# Designing a minibinder against Cohnella NsrR

The target is the HTH-type transcriptional regulator NsrR from Cohnella.

Target sequence: MRNDKCAAATIATPRWFGYALQSLVYLAHHVENDVRCPSGEIALKVSTEATLMRRILARLAKANIVEAREGRDGGYYLRKSPDSITLAEVYRALEMSEPLCTGLMETASGNGIIGTDIKDAFSGIMRDTEELLMEFLEKKTIADLVQKVYADCGKAIVAES

Starting binder sequence: SSERREALRAAAGSPEGFKEFIEEYKEDLADWSEDDFLDFVYDVLLDSENLDEDAEMALSAFKEARNQ

A model of the two together, with the target as the first chain:
Amino acid sequence: MRNDKCAAATIATPRWFGYALQSLVYLAHHVENDVRCPSGEIALKVSTEATLMRRILARLAKANIVEAREGRDGGYYLRKSPDSITLAEVYRALEMSEPLCTGLMETASGNGIIGTDIKDAFSGIMRDTEELLMEFLEKKTIADLVQKVYADCGKAIVAES
Amino acid sequence: SSERREALRAAAGSPEGFKEFIEEYKEDLADWSEDDFLDFVYDVLLDSENLDEDAEMALSAFKEARNQ
Repeated sequence: MRNDKCAAATIATPRWFGYALQSLVYLAHHVENDVRCPSGEIALKVSTEATLMRRILARLAKANIVEAREGRDGGYYLRKSPDSITLAEVYRALEMSEPLCTGLMETASGNGIIGTDIKDAFSGIMRDTEELLMEFLEKKTIADLVQKVYADCGKAIVAES
Repeated sequence: SSERREALRAAAGSPEGFKEFIEEYKEDLADWSEDDFLDFVYDVLLDSENLDEDAEMALSAFKEARNQ
């Protein structure tokens, strides 16, 4: 018997995905071994609360995307190359809710003139949609994002002259 | 360590538990910043229903031990 209720109770909102991606891009840019960032520094850089950042980074650490170092030199660093971190595994690590899936299933009550067949069709559509989303995200990496962010913003580090 | 992480899980849920944890591991925690400690708490207690509340209790105990 599986208890999906406990896992579902910690489902992140879509905004968490954006913060996670920004955090990983930031960490990837500082991939040098002597630059480690505690959650407070990362939160400042992505303009969110430190408490939320800690929750996000803990999920990424649980998924072995980042490593949480304890102690005086504590902070977070990537456990593997940005080339190896797919957006799909980041998405999975956050256990995100699927609003599209929820909406489709809520409308398929099963008491209409079409009945159970529409539920099955919606379930198939949801499954196909989720597969396509994950297939697309598997093709994208944190390295891809780093390249877009820093190639397009070559002067971002020098804000004023 | 694994032992320290298990001890924190066991301490969670009460201010007294966190105070005992901090005293037991005082030498380990001596050079930790508040951010170091909070990162540890959130990492270990990720699945807690009351994570933010537990973290506030733990931080309060951590600060109190430093002021003594």

Every structure and binding outcome described here is predicted by computation, and none has been measured.

## Around target residues E70 to R72

Round 1 makes the substitution D36->N in the binder's third helix, and it is predicted to strengthen binding. The aspartate rests against target G71. The asparagine keeps that contact and also reaches target R72, while binder D35 settles against target P38. A neutral amide may sit more comfortably than a carboxylate beside this glycine-rich loop. N36 is carried forward.

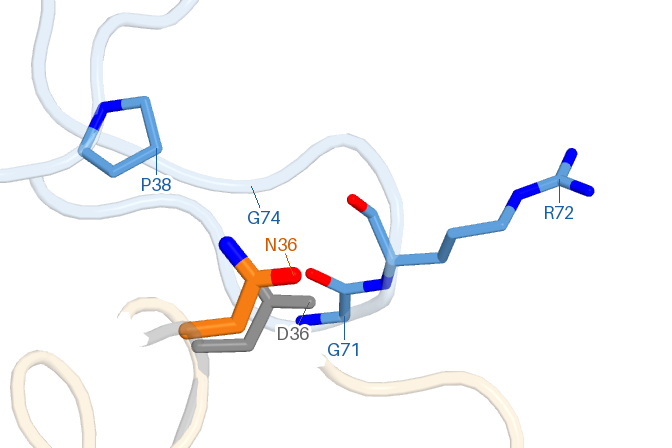
D36->N near target P38, G71, R72 and G74, with the old side chain in gray, the new one in orange and target residues in blue. Only one of the repeated predictions is pictured each time, with dashes for its possible hydrogen bonds; the text counts only contacts that most of the models share.

In round 2, R4->V in the binder's first helix gives a poorer predicted binder. The arginine forms a salt bridge with target E70, whereas the short, uncharged valine finds no lasting contact. The bridge from binder D31 to target R72 disappears too, so the cost probably reflects a looser hold on this loop as a whole. R4 stays.

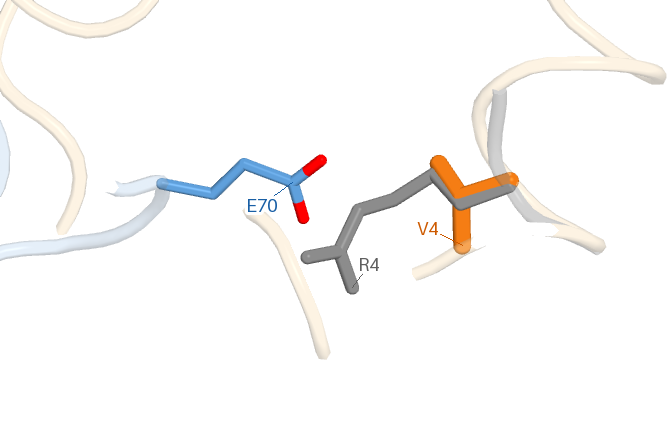
R4->V in the binder, shown with target E70.

## Along the target helix at A58 to K62

Round 3 brings L46->V, in the loop after the binder's third helix, and is predicted to boost binding. Leucine and valine both lie against target A58, R59 and K62. Elsewhere, binder D35 leaves target P38, and binder L51 eases away from target R55. The smaller side chain may fit this surface better, but the contacts do not explain the gain. V46 joins N36 in the best design so far.

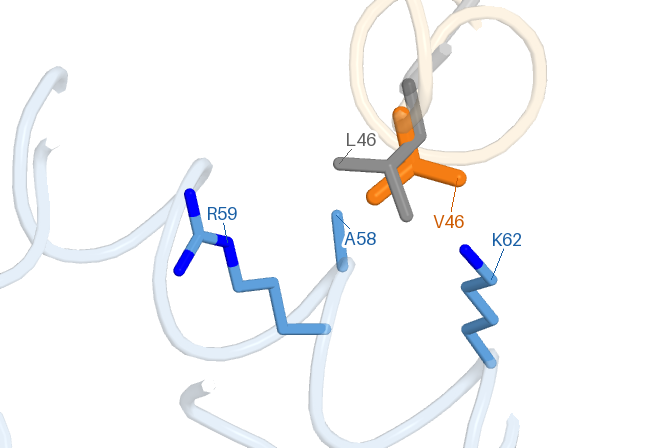
L46->V beside target A58, R59 and K62.

## The binder's N-terminus

With S1->G in round 4, predicted binding is essentially unchanged. The serine makes a backbone hydrogen bond to target E70, and the glycine only grazes that residue. A bond at the very end of the chain seems to be worth little here. The binder keeps S1.

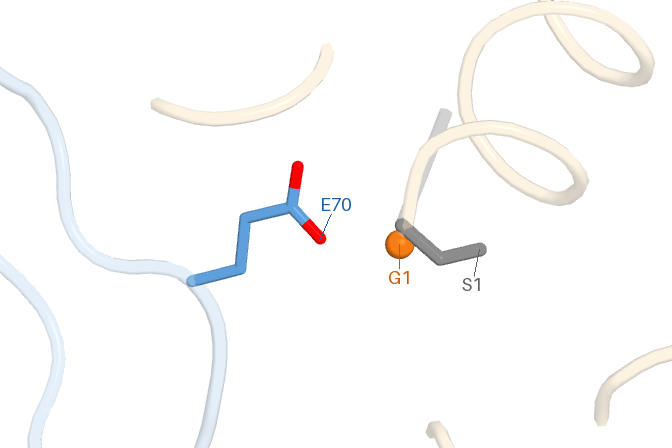
S1->G at the start of the binder chain, with target E70.

## The binder's third helix

Round 5, D35->E, leaves predicted binding about where it was. The aspartate's salt bridge with target R54 gives way to a glutamate that touches target P38 and hydrogen-bonds to the backbone of target G40. Binder D39 also loses its close packing with target S39. The gains and losses plausibly cancel, and D35 remains.

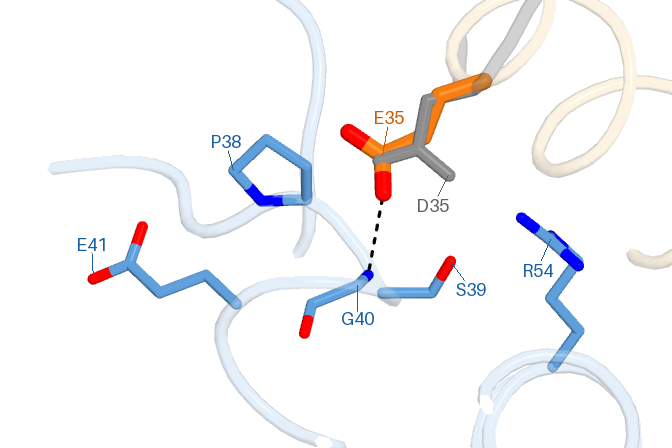
D35->E among target P38, S39, G40, E41 and R54.

Binding is predicted to weaken in round 6, with L38->N. Both side chains lean on target R54, but a polar amide is probably a poorer partner than leucine for the arginine's aliphatic stem. Binder D39 again loses its packing with target S39, although that came at no net cost in the previous round. L38 is retained.

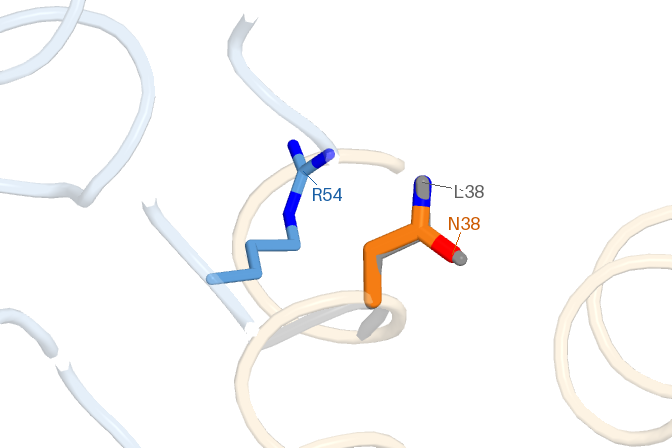
L38->N next to target R54.

Round 7 tries D35->S, which makes little difference to predicted binding. Serine replaces the salt bridge to target R54 with a hydrogen bond. Binder Y42 gains contact with target T51, and binder D39 no longer fits closely against target S39. The charge at position 35 therefore looks dispensable, though the substitution is not adopted.

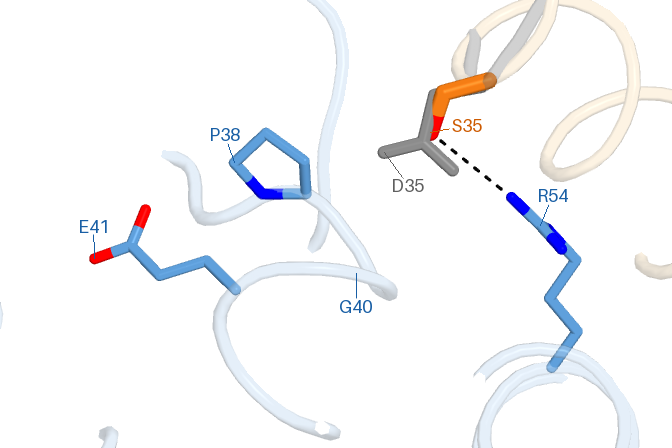
D35->S with target P38, G40, E41 and R54.

D43->A, in round 8, yields a comparable predicted binder. The aspartate sits against target A68, while alanine only brushes target A58, A68 and Y76. Binder N36 shifts its contact from target G71 to G74. The carboxylate has no salt bridge to lose, which may be why its removal is tolerated. D43 stays.

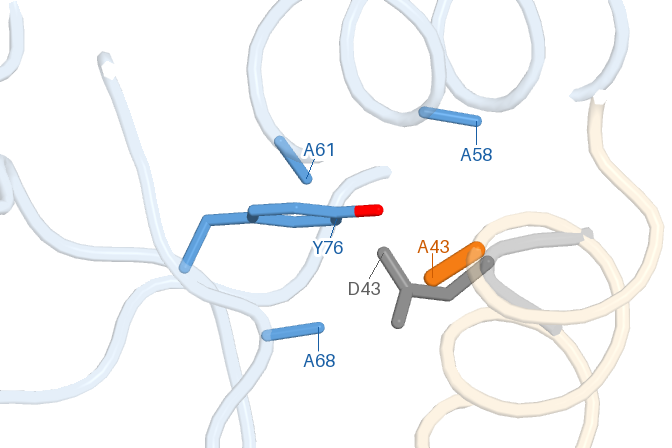
D43->A facing target A58, A61, A68 and Y76.

In round 9, F40->Y has no appreciable effect on predicted binding. Either ring lies against target E70, and the added hydroxyl picks up no new interaction. Binder R5 loses its salt bridge to E70, which suggests that this particular bridge is expendable. The best design so far keeps F40.

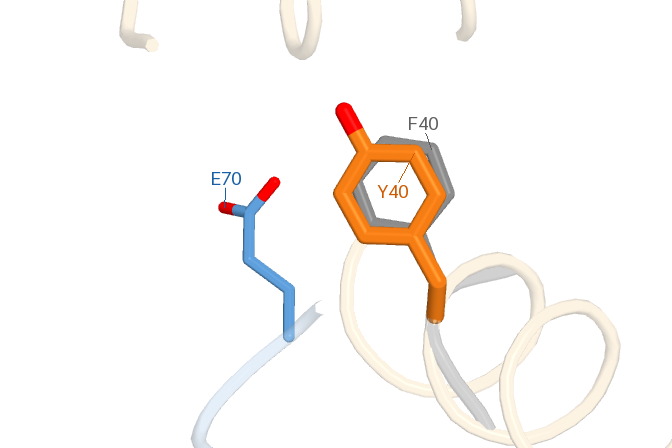
F40->Y alongside target E70.

Round 10 introduces D39->T, which is predicted to diminish binding. The binder's aspartate hydrogen-bonds to both the backbone and side chain of target S39, pairs with target R54, and nestles against S39 and target Y76. Threonine keeps only the Y76 contact, and binder S1 loses its bond to target E70.

Binder D35 does pick up a hydrogen bond to target S39, and binder N36 touches target G74. These apparently cannot replace a carboxylate placed to accept hydrogen bonds and meet a positive charge at once. D39 is kept.

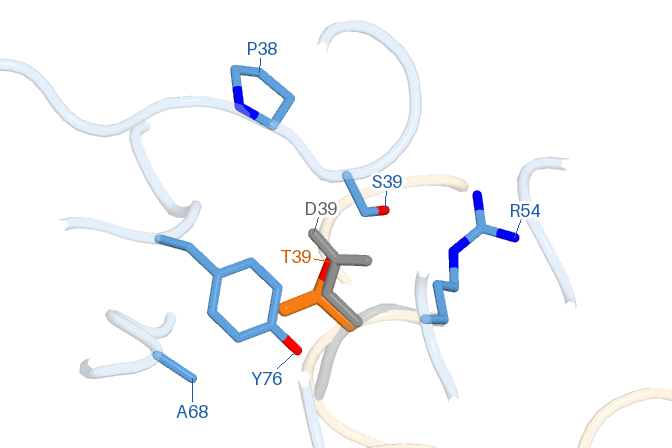
D39->T surrounded by target P38, S39, R54, A68 and Y76.

Predicted binding holds level in round 11, with D43->Y. The tyrosine preserves the aspartate's contact with target A68 and extends to target A61. There seems to be room for a ring here but little reward for filling it, so the substitution is set aside.

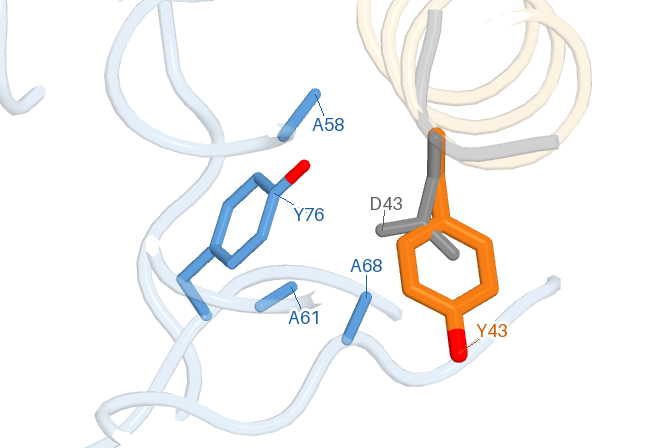
D43->Y opposite target A58, A61, A68 and Y76.

Round 12, L38->F, produces a poorer predicted binder. Phenylalanine touches target R54 as leucine does, and the packing between binder D39 and target S39 is lost. Since a hydrophobic ring and a polar amide both fall short, leucine's shape probably matters as well as its nonpolar character. L38 remains.

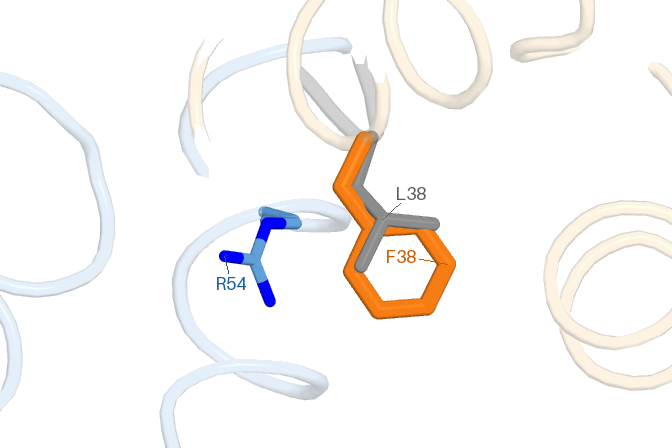
L38->F beside target R54.

In round 13, D39->K is predicted to weaken binding severely. Lysine lies against target G75 and Y76, giving up the hydrogen bonds to target S39 and the salt bridge to target R54. Binder N36 moves from target G71 to G74, and binder L51 regains contact with target R55. Where threonine only removes the negative charge, lysine puts a positive one near R54, which likely accounts for the larger penalty. The aspartate stays.

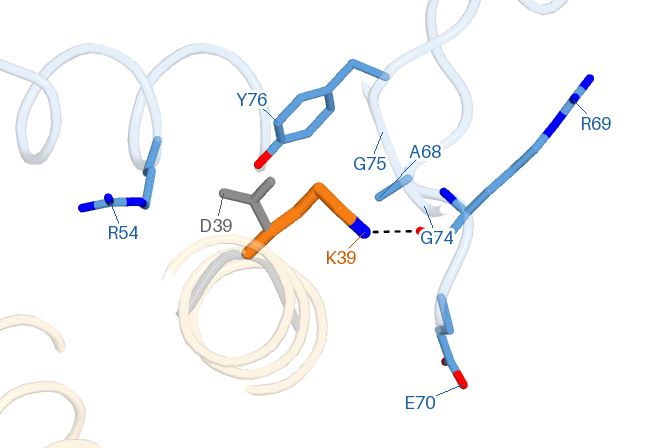
D39->K with target R54, A68, R69, E70, G74, G75 and Y76.

## The binder's first and second helices

Round 14 makes I22->M in the binder's second helix, and predicted binding is much the same. Neither residue holds a persistent contact with the target, so this exchange of hydrophobic side chains presumably has little bearing on the interface. I22 is retained.

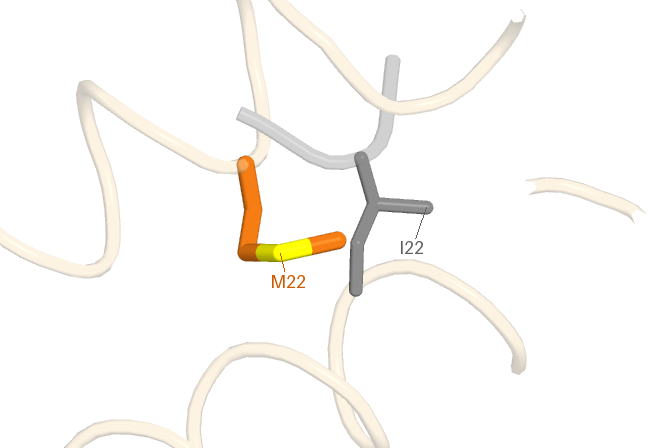
I22->M in the binder, with no target residue near enough to be drawn.

Round 15, R5->H in the first helix, is predicted neither to strengthen nor to weaken binding appreciably. In place of the arginine's salt bridge, histidine hydrogen-bonds to target E70 and rests against it. Binder S1 loses its backbone bond to the same glutamate. This agrees with rounds 4 and 9, where each of the lost interactions looked dispensable. R5 stays.

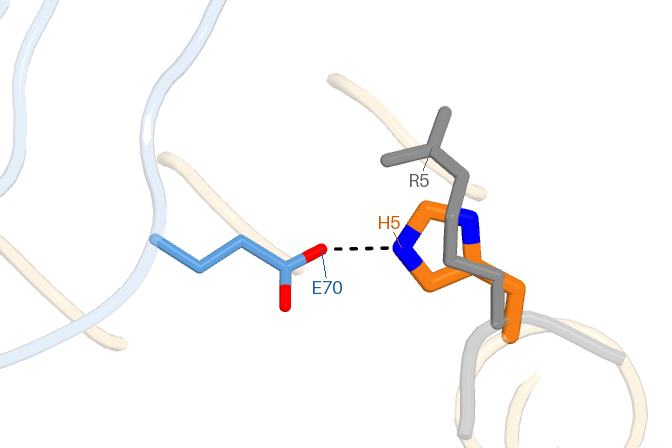
R5->H next to target E70.

## Facing the target's R54 to R59 stretch and Y76

D43->S gives a similar predicted binder in round 16. Serine gives up the contact with target A68 and only skims target A58 and Y76, while binder N36 trades target G71 for G74, as it does with alanine here. With small, polar and aromatic replacements all tolerated, the side chain at position 43 appears to contribute little. D43 is left in place.

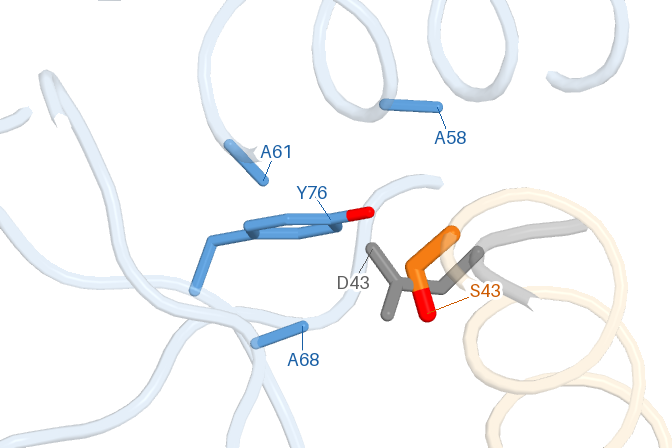
D43->S near target A58, A61, A68 and Y76.

Round 17 tests L38->Y, and binding is predicted to diminish. Tyrosine still meets target R54, and binder D39 again loses its packing with target S39. All three replacements for L38 share that loss, but so do the harmless substitutions at position 35, so it is unlikely to be the whole explanation. A better fit of leucine against R54 is the simplest inference, and L38 is kept.

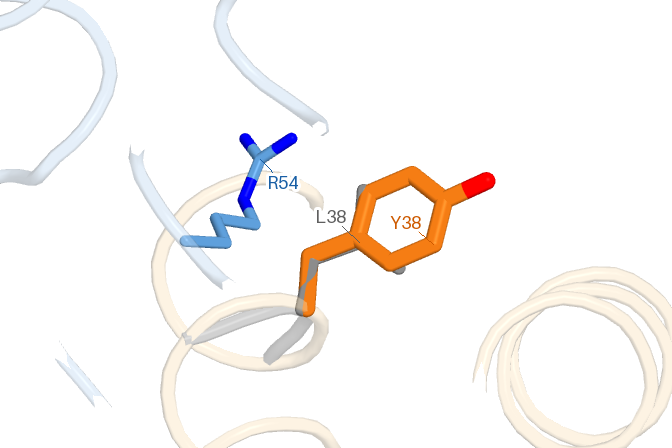
L38->Y shown with target R54.

In round 18, L51->E in the binder's fourth helix leaves predicted binding about the same. Leucine makes only glancing contact with target R55, whereas glutamate forms salt bridges with both R55 and target R59. Binder D43 also gains a hydrogen bond to target Y76. The cost of pulling charged groups away from water and ordering flexible side chains may offset these additions. The substitution is not carried forward.

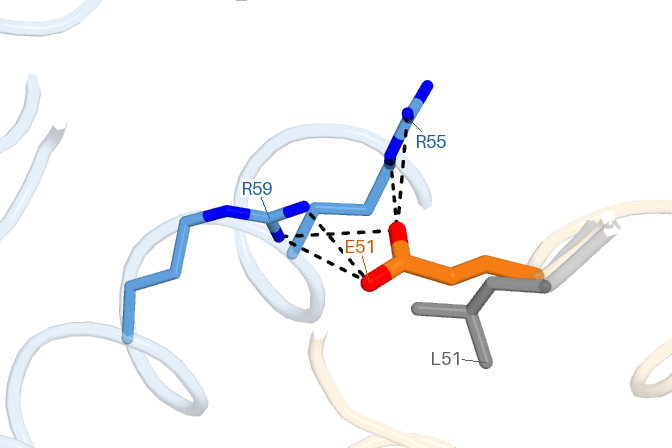
L51->E with target R55 and R59.

## The whole interface

The best design overall carries D36->N and L46->V. It is a far better predicted binder than the starting design, and its interface is modelled with confidence.

Final binder sequence: SSERREALRAAAGSPEGFKEFIEEYKEDLADWSEDNFLDFVYDVLVDSENLDEDAEMALSAFKEARNQ

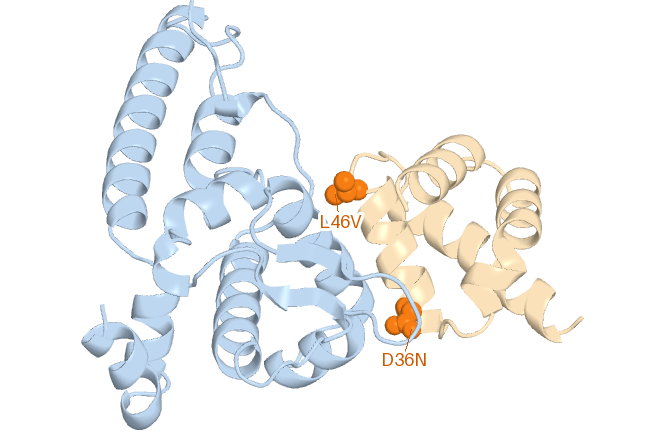
The whole final complex, with the target in pale blue, the binder in pale orange and the substituted side chains N36 and V46 as orange spheres.

The predictions favor a binder whose third helix presents an aspartate at position 39 to target S39, R54 and Y76. Beside it, they favor leucine at binder position 38 against target R54 and asparagine over aspartate at position 36 against target G71. In the following loop, a compact valine at position 46 is preferred to leucine on the surface formed by target A58, R59 and K62. In the first helix, arginine at position 4 is favored as a partner for target E70.

Other contacts persist in the final model: binder D31 with target R72, binder W32 with target E70 and G71, binder Y42 with target R54 and R55, binder D47 with target K62, and binder D52 with target R55. They fit a pattern of acidic and aromatic side chains meeting a largely basic surface, but none of these binder positions is substituted, so their individual worth is unknown. Binder positions 1, 5, 22, 35, 40, 43 and 51 tolerate the replacements tried, and extra salt bridges from position 51 bring no clear predicted gain.

The predictions argue against asparagine or an aromatic ring at binder position 38, against trading the arginine at position 4 for valine, and against removing the carboxylate at position 39, above all when a positive charge takes its place.